# An antibody Fv against a phage homing endonuclease

The binder covers a mostly helical surface of a LAGLIDADG homing endonuclease domain-containing protein from unclassified Caudoviricetes. Charged side chains lie beside exposed phenylalanines on the first helix, with an aspartate and a tyrosine from further along the chain nearby.

Target sequence: MERVIKTVSFFLKCQGAKDFSINQRNNILYVSCSDKKDAIRELYDFIRFDYNPYHKNVLIPTLKNDFLLSIEVKQ

Starting design: VH: QVQLQQSGAELMKPGASVKISCKSTGYSGEYSFVEWIKQRPGHGLEWIGEILPAKGMANYNEKFKGKATFTADTSSNTAYMQLSSLTFEDSAVYYCARDNGDTDSAPMEYWGQGTSVTVSS VL: DIVMTQSPSSLSASLGGRVTITCKASQDVRGNLGWYQHRPGKGPRLLIHYANRLHPGIPSRFSGGGSGRDYSFNISNLEPEDIATYYCLQEYGTPTFGGGTKLEIK

Predicted complex (target, then binder):
């Protein structure tokens, strides 16, 4: 979980987001960001195509809206 | 096991630039971060920033923006840090550190041996 | 930036003894704290991550604990190889290190 949080935070910072939050409830991360246009959609695509640890399929991203993404971390 | 080998010591003049390398062997993860850390004599450790070599994306400590620049060559498993406009305050030992890049990786799991940079007239 | 106040700055102990090192953060770091061993002439070595998780391959005589702003690190059954400087590191915000603790064994 902690590594996923680091990577999500890193990605958002590189996109120029400065006001975002990552909240964990059990095995699900809720990522919100409203200060950078398209940051949540770009993060969703990054997890689907680039970061979802290649051999494990351990991350399931779901777009809740333009400003909120959930990421389920499967065991 | 992951091993990091850094380039050798550098003796530099003020105003010059220097490029330090960090070669990785034995790691398996594609999305591994390379961290850069500064240690001045009599001072503790200071985080400079990090790069994700797989994407060429970098995140810098505000204190080092404009001073440090990160690049990486994934074909040779080598990360680089360039320090520009050197001053006496840049004299330090510089470390690279890396994780294995999987979901269970700890931050800064593996460290290089350090590269001494001395800036003198 | 989050300031890490590490104590003590130096300490001396006997072989087979026990020592405790502390780090206090200027704000809650939510357990995002690691402990590193640095022997002269070598790169640092990760001992503990996420406050209390022993890194694979590290002897169980090393341990960590704490939460919020207050963290501790313990070495039991001290061995000569434990002569080093120890650092805490928080990564909740911009990563910052404690000032270090130099351990000597008499």
């Amino acid at each position: 979980m902690e590594r996923v949080i680091k990577t999500v935070s890193f990605f958002l910072k590189c996109q120029g987001a400065k006001d975002f939050s990552i909240n964990q409830r059990n095995n699900i991360l809720y990522v919100s960001c409203s200060d950078k246009k398209d940051a949540i959609r770009e993060l969703y695509d990054f997890i689907r195509f680039d970061y979802n640890p290649y051999h494990k399929n351990v991350l399931i991203p779901t777009l809740k809206n333009d400003f909120l993404l959930s990421i389920e971390v499967k065991q | 096991q992951v091993q990091l080998q850094q380039s050798g010591a550098e003796l530099m003049k003020p105003g010059a630039s220097v490029k330090i390398s960090c070669k990785s062997t034995g790691y398996s993860g594609e999305y591994s971060f390379v961290e850069w850390i500064k240690q001045r004599p009599g001072h503790g450790l200071e985080w400079i920033g990090e790069i994700l070599p797989a994407k060429g994306m970098a995140n810098y400590n505000e204190k080092f923006k404009g001073k440090a620049t990160f690049t990486a060559d994934t074909s040779s498993n080598t990360a680089y840090m360039q320090l520009s406009s050197l001053t006496f305050e840049d004299s330090a030992v510089y470390y690279c550190a890396r994780d294995n890049g999987d979901t269970d990786s700890a931050p800064m799991e593996y460290w290089g041996q350090g590269t001494s940079v001395t800036v003198s007239s | 930036d989050i300031v890490m106040t590490q104590s003590p700055s130096s300490l001396s102990a006997s072989l087979g003894g026990r020592v405790t090192i502390t780090c206090k953060a200027s704000q809650d770091v939510r357990g995002n704290l690691g402990w590193y061993q640095h022997r002269p002439g070598k790169g640092p070595r990760l001992l503990i991550h996420y406050a209390n998780r022993l890194h694979p391959g590290i002897p169980s005589r090393f341990s960590g604990g704490g939460s919020g702003r207050d963290y501790s690190f313990n070495i039991s059954n001290l061995e000569p190889e434990d002569i080093a400087t120890y650092y805490c590191l928080q990564e909740y915000g911009t990563p910052t290190f404690g000032g270090g603790t130099k351990l000597e064994i008499k």

All structures and outcomes here come from computer prediction, and none has been confirmed by experiment. Binder residues are marked HC (heavy chain) or LC (light chain), numbered sequentially along each chain; unmarked residues are the target's. Each step mutates the incumbent, the best design so far, and is compared with it.

## The first helix and the loops facing it

Step 1. Is HC glycine 101 to lysine likely to gain or lose affinity?

Result: A large loss is predicted. HC Gly101, in CDR-H3, only grazes Arg3, and the variant has no reliable pose. A long, positive side chain may be unwelcome beside that arginine.

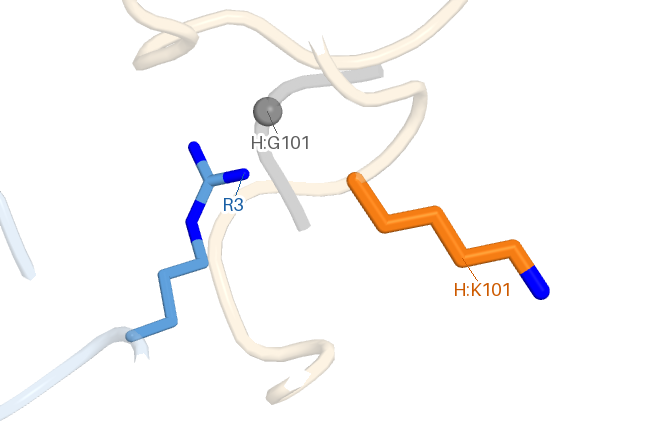
HC glycine 101 to lysine near Arg3, with the old side chain gray, the new one orange and target residues blue. Here and below, any dashes link polar atoms that lie close in one sampled model; a bond that most other predictions lack is treated as absent in the text.

Step 2. How does binding compare after HC phenylalanine 33 to leucine and LC tyrosine 50 to methionine?

Result: Predicted binding is about the same, so the incumbent stays. HC Phe33, in CDR-H1, lies against Arg3, Lys6, Thr7 and Phe10; leucine keeps only Lys6 and Phe10. LC Met50 still meets Glu2, although LC Arg53 loses its salt bridge there. New contacts, including HC Leu52 against Phe46, may compensate.

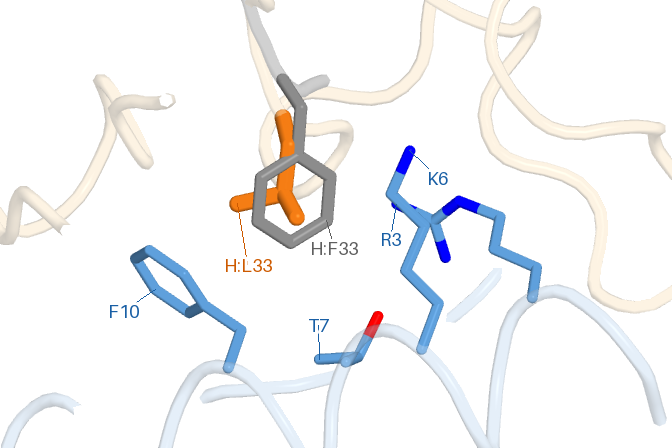
HC phenylalanine 33 to leucine, with Arg3, Lys6, Thr7 and Phe10.

Step 3. Can you tell whether HC phenylalanine 33 to leucine with HC leucine 52 to valine loses or gains affinity?

Result: It is expected to lose a great deal. Both original residues rest on Phe10, and the variant cannot be placed confidently. Shrinking both may leave that ring poorly covered.

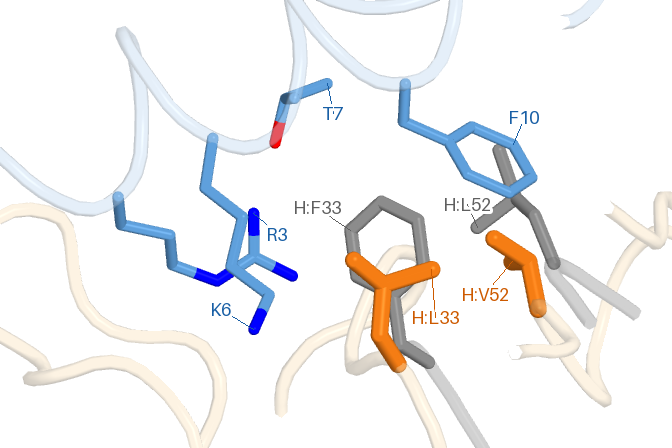
HC phenylalanine 33 to leucine and HC leucine 52 to valine, with Arg3, Lys6, Thr7 and Phe10.

Step 4. Does HC lysine 55 to histidine with HC glycine 101 to tyrosine lose affinity?

Result: Yes, predicted affinity falls, and the pose is uncertain. HC Lys55, in CDR-H2, forms a salt bridge with Asp50 that a mostly neutral histidine is unlikely to replace. Tyrosine also adds bulk to CDR-H3, so either mutation could be responsible.

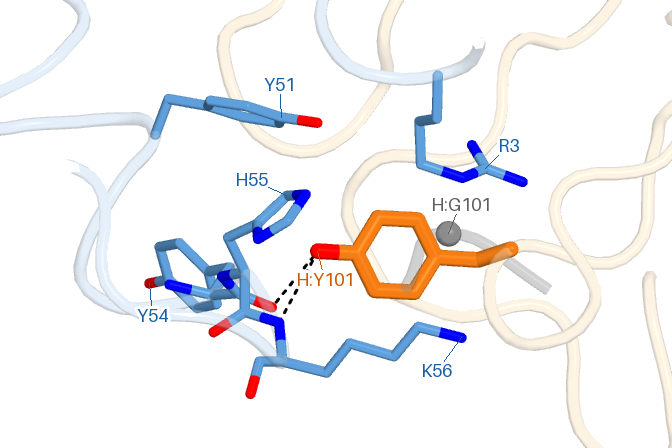
HC glycine 101 to tyrosine, with Arg3, Tyr51, Tyr54, His55 and Lys56.

## The aromatic patch and its neighbours

Step 5. How does binding shift, if at all, with HC tyrosine 31 to phenylalanine and HC alanine 106 to isoleucine?

Result: Computed binding shifts upward, and this becomes the incumbent. HC Tyr31 touches Tyr51 and hydrogen-bonds to the Asp50 backbone. Phenylalanine gives up that bond but nestles among Phe46, Asp50, Tyr51, Tyr54 and His55. HC residue 106 makes no stable contact before or after, though an indirect contribution remains possible.

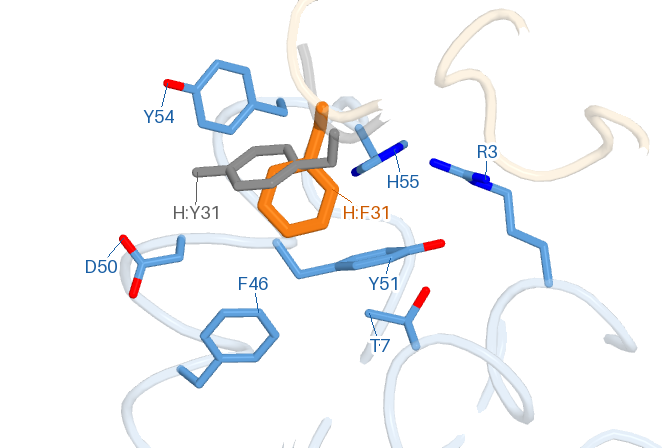
HC tyrosine 31 to phenylalanine, with Phe46, Asp50, Tyr51, Tyr54 and His55.

Step 6. Is a gain or a loss likely from HC phenylalanine 33 to aspartate and LC tyrosine 50 to arginine?

Result: A large loss of affinity is predicted, with no dependable pose. Arginine might complement Glu2, but aspartate puts a charge where a ring covered Phe10, which is probably costly.

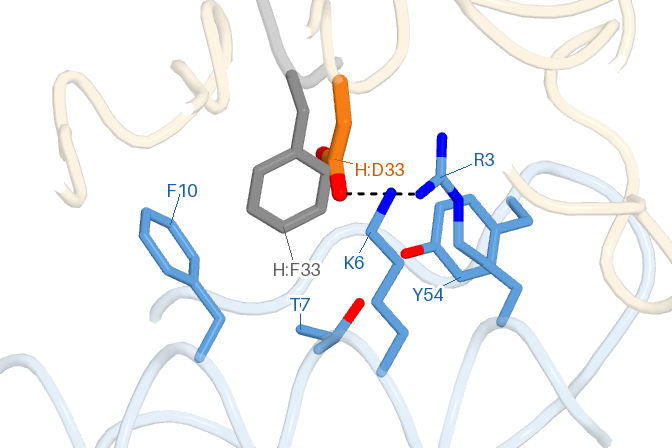
HC phenylalanine 33 to aspartate, with Arg3, Lys6, Thr7 and Phe10.

Step 7. How does the binder fare with HC asparagine 59 to aspartate and HC glycine 101 to proline?

Result: It is modelled to bind more tightly, and both mutations carry forward. HC Asp59 keeps the contacts with Phe10 and Lys13, and its charge may suit the lysine. Proline loses glycine's backbone bond to His55, while HC Asn100, Thr103 and Asp104 gain backbone bonds to Arg3. Neither mutation can claim the credit alone.

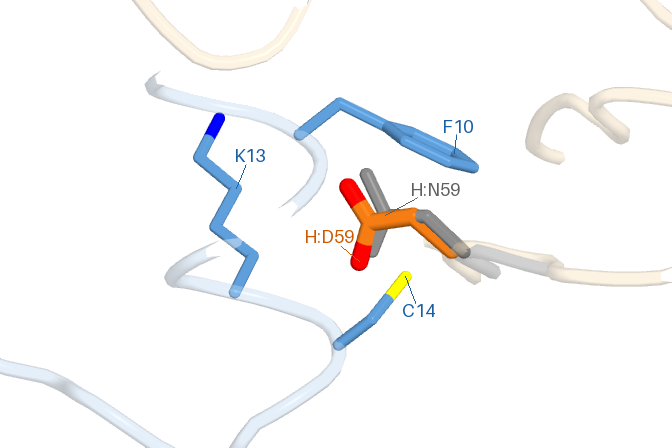
HC asparagine 59 to aspartate, with Phe10, Lys13 and Cys14.

Step 8. Would you expect HC phenylalanine 31 to valine with HC aspartate 102 to methionine to lose or gain affinity?

Result: Predicted affinity drops sharply. Valine keeps Tyr51 and picks up His55, but loses Phe46 and Tyr54, suggesting it is too small for this patch. HC Met102 leans on Lys56 without the former backbone bond, which may also matter.

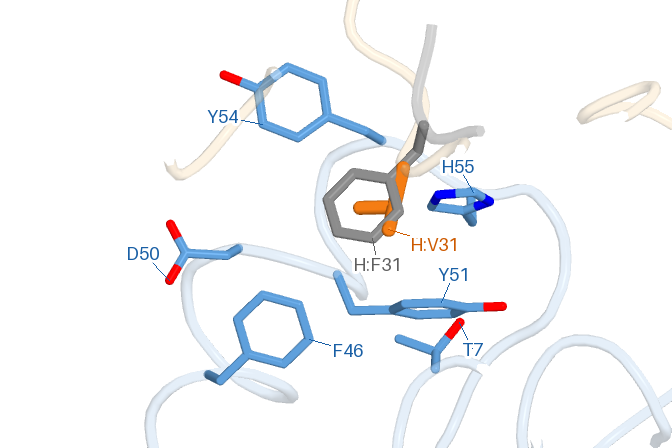
HC phenylalanine 31 to valine, with Phe46, Tyr51, Tyr54 and His55.

Step 9. Does HC phenylalanine 31 to tryptophan lose affinity?

Result: No, it is predicted to gain, and it becomes the incumbent. The larger ring retains Phe46 and Tyr51, trades Tyr54 for Asp50, Asn52 and Pro53, and hydrogen-bonds to the Asn52 backbone. Tryptophan offers both a broad surface and a ring NH donor, which plausibly explains the gain.

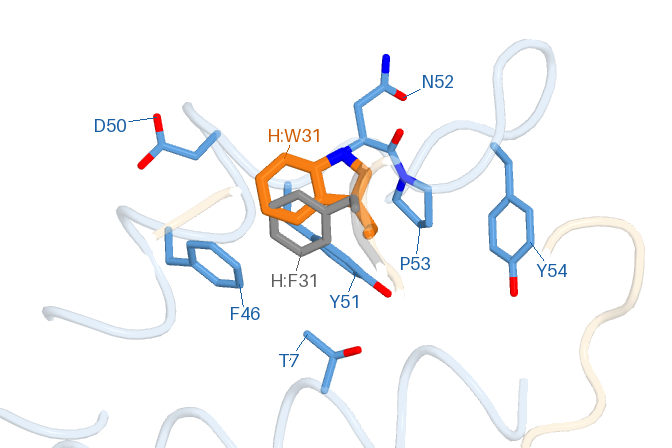
HC phenylalanine 31 to tryptophan, with Phe46, Asp50, Tyr51, Asn52 and Pro53.

Step 10. Which way, if either, does binding move with HC lysine 55 to leucine and HC proline 101 to glycine?

Result: Computed binding moves far downward. Leucine keeps lysine's contact with Phe46 but cannot pair with Asp50. HC residue 101 still only brushes the target, though HC Asn100 loses its bond to Arg3. The missing salt bridge is a plausible cause, but is not tested alone.

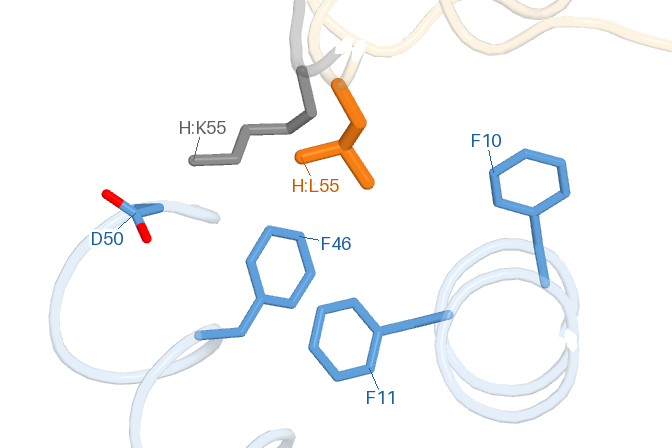
HC lysine 55 to leucine, with Phe10, Phe11, Phe46 and Asp50.

Step 11. Are HC phenylalanine 33 to serine and HC leucine 52 to isoleucine likely to raise or lower affinity?

Result: They are predicted to lower it greatly, and no convincing pose emerges. Small, polar serine probably cannot replace a ring spanning Lys6, Thr7 and Phe10, while isoleucine reshapes the neighbouring contact with Phe10.

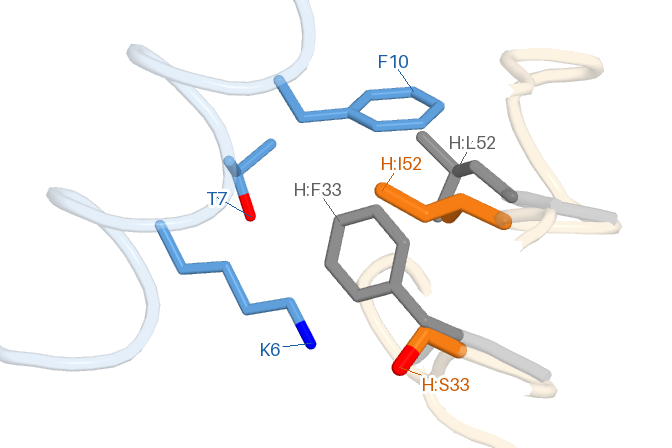
HC phenylalanine 33 to serine and HC leucine 52 to isoleucine, laid onto the earlier design's pose beside Lys6, Thr7 and Phe10.

## CDR-H3 and the target's amino terminus

Step 12. How does binding compare after HC proline 101 to tyrosine and HC aspartate 104 to serine?

Result: It is modelled as much weaker. Tyrosine reaches Pro53 and Tyr54, which proline did not. However, HC Asp104 hydrogen-bonds to the backbone of Met1, Glu2 and Arg3, and serine keeps only a bond from its own backbone to Arg3. A carboxylate suits the free NH groups where a helix begins, so losing it may outweigh the new contacts.

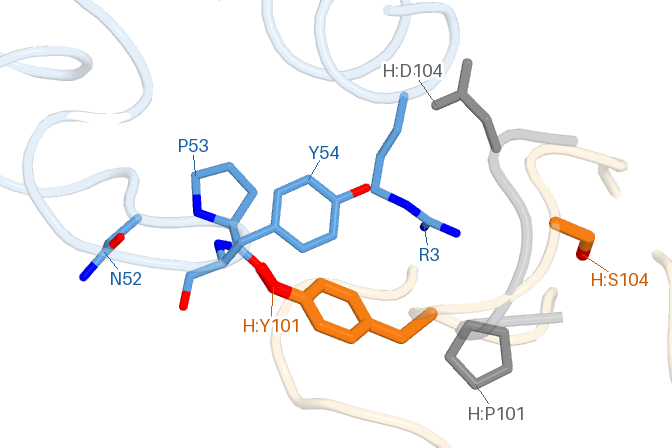
HC aspartate 104 to serine and HC proline 101 to tyrosine near Arg3, Pro53 and Tyr54, with the old binder laid onto the new pose.

Step 13. Can you say whether HC threonine 103 to aspartate loses or gains affinity?

Result: It loses predicted affinity. Threonine's backbone bond to Arg3 disappears, HC Asp99 switches its salt bridge from Arg3 to Lys6, and HC Ile106 leaves Arg3. A third consecutive aspartate may distort the loop through repulsion.

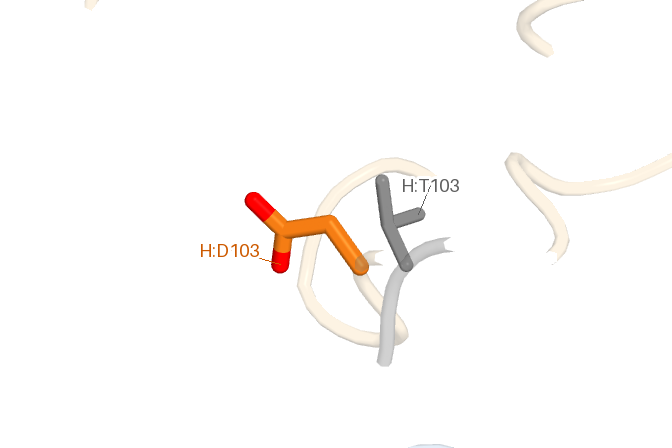
HC threonine 103 to aspartate, with no target residue close enough to draw.

Step 14. Does HC proline 101 to glycine with HC proline 107 to alanine lose affinity?

Result: No, a gain is predicted, and this is the new incumbent. Neither position makes substantial contact before or after, yet HC Trp31 and Ser105 gain backbone bonds to Arg3, and LC Tyr50 meets Glu2. Removing the prolines may let the loop settle. Glycine's success in this pairing also points suspicion at HC Leu55 in step 10.

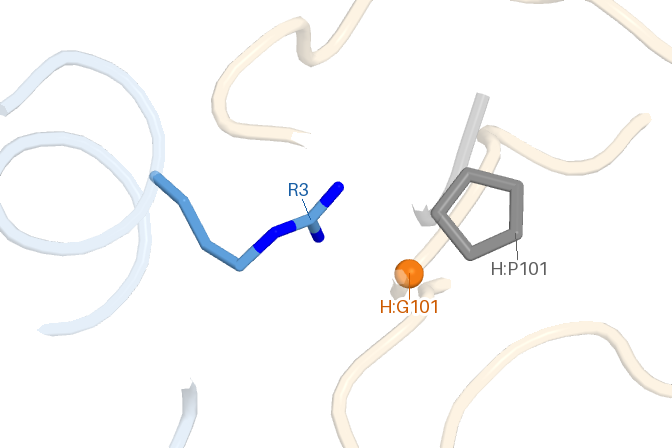
HC proline 101 to glycine, beside Arg3.

## CDR-H2 and CDR-H1

Step 15. Does binding shift with HC alanine 58 to methionine?

Result: Predicted binding hardly shifts, and the incumbent stays. Both residues merely skim Phe10 and Cys14, so the added length apparently finds little to grip. HC Asp59 loses contact with Lys13 at no evident cost.

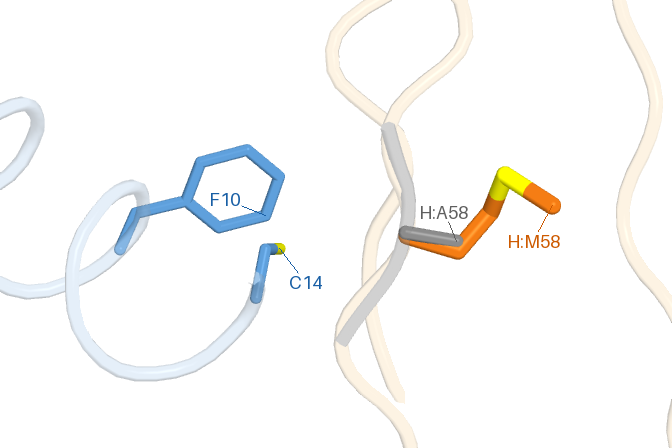
HC alanine 58 to methionine, with Phe10 and Cys14.

Step 16. Is HC tryptophan 31 to phenylalanine with HC glycine 101 to proline likely to gain or lose affinity?

Result: It is likely to lose predicted affinity. Phenylalanine touches Phe46, Tyr51 and Asn52, but the hydrogen bonds to Asn52 and Arg3 go, as do the contacts with Asp50 and Pro53. Proline newly meets Tyr54. This agrees with step 9, though proline may share responsibility.

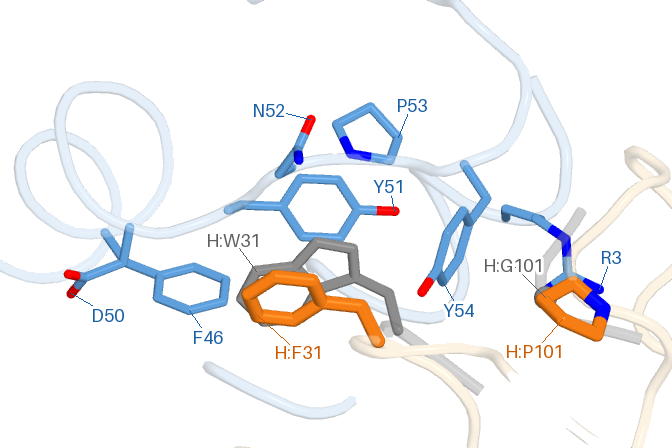
HC tryptophan 31 to phenylalanine and HC glycine 101 to proline, with Arg3, Phe46, Tyr51, Asn52 and Tyr54.

Step 17. How does HC tryptophan 31 to arginine compare with the incumbent?

Result: It is expected to bind more weakly. Arginine hydrogen-bonds to Tyr51 and His55, but abandons Phe46 and Pro53 and brings positive charge close to Arg3. Those bonds apparently cannot replace the aromatic packing.

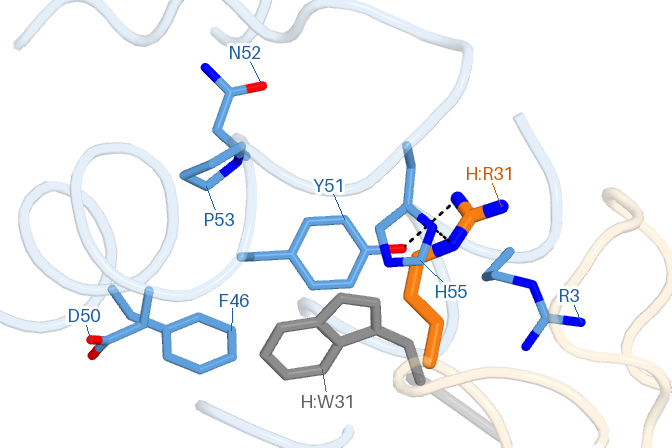
HC tryptophan 31 to arginine, with Arg3, Phe46, Tyr51, Pro53 and His55.

## What this target wants

The best design comes from step 14 and is predicted to bind far better than the start, with a confidently modelled interface. It carries HC Trp31, Asp59, Ile106 and Ala107, with HC Gly101 restored.

Final design: VH: QVQLQQSGAELMKPGASVKISCKSTGYSGEWSFVEWIKQRPGHGLEWIGEILPAKGMADYNEKFKGKATFTADTSSNTAYMQLSSLTFEDSAVYYCARDNGDTDSIAMEYWGQGTSVTVSS VL: DIVMTQSPSSLSASLGGRVTITCKASQDVRGNLGWYQHRPGKGPRLLIHYANRLHPGIPSRFSGGGSGRDYSFNISNLEPEDIATYYCLQEYGTPTFGGGTKLEIK

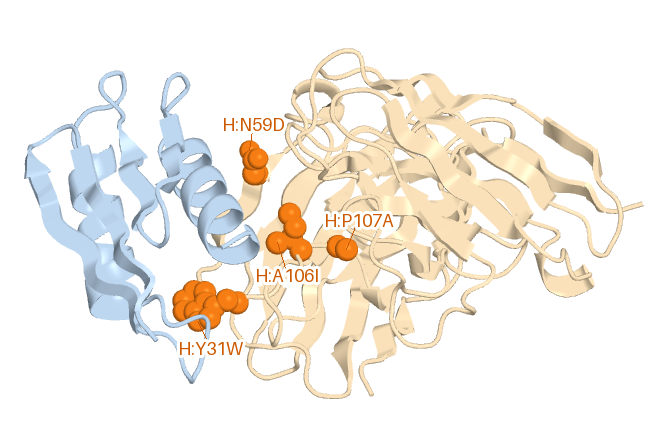
The final complex, with the target pale blue, the binder pale orange and side chains that differ from the start as orange spheres.

The predictions favor a large aromatic at HC 31, best of all tryptophan, against Phe46, Tyr51 and Pro53. They favor hydrophobic cover for Phe10 from HC Phe33, Leu52 and Met57, with HC Asp59 alongside near Lys13. Around these sit complementary charges: HC Glu35 and Glu50 for Lys6, HC Asp99 for Arg3, and HC Lys55 for Asp50. In CDR-H3, the favored design keeps HC Asp104 at the start of the helix and several backbone bonds to Arg3, with glycine at HC 101 and alanine at HC 107.

The predictions discourage arginine at HC 31, lysine at HC 101 and aspartate at HC 103. Less certainly, because the mutations come in pairs, they also argue against valine at HC 31, polar residues at HC 33, valine or isoleucine at HC 52, tyrosine at HC 101, and giving up HC Lys55 or Asp104.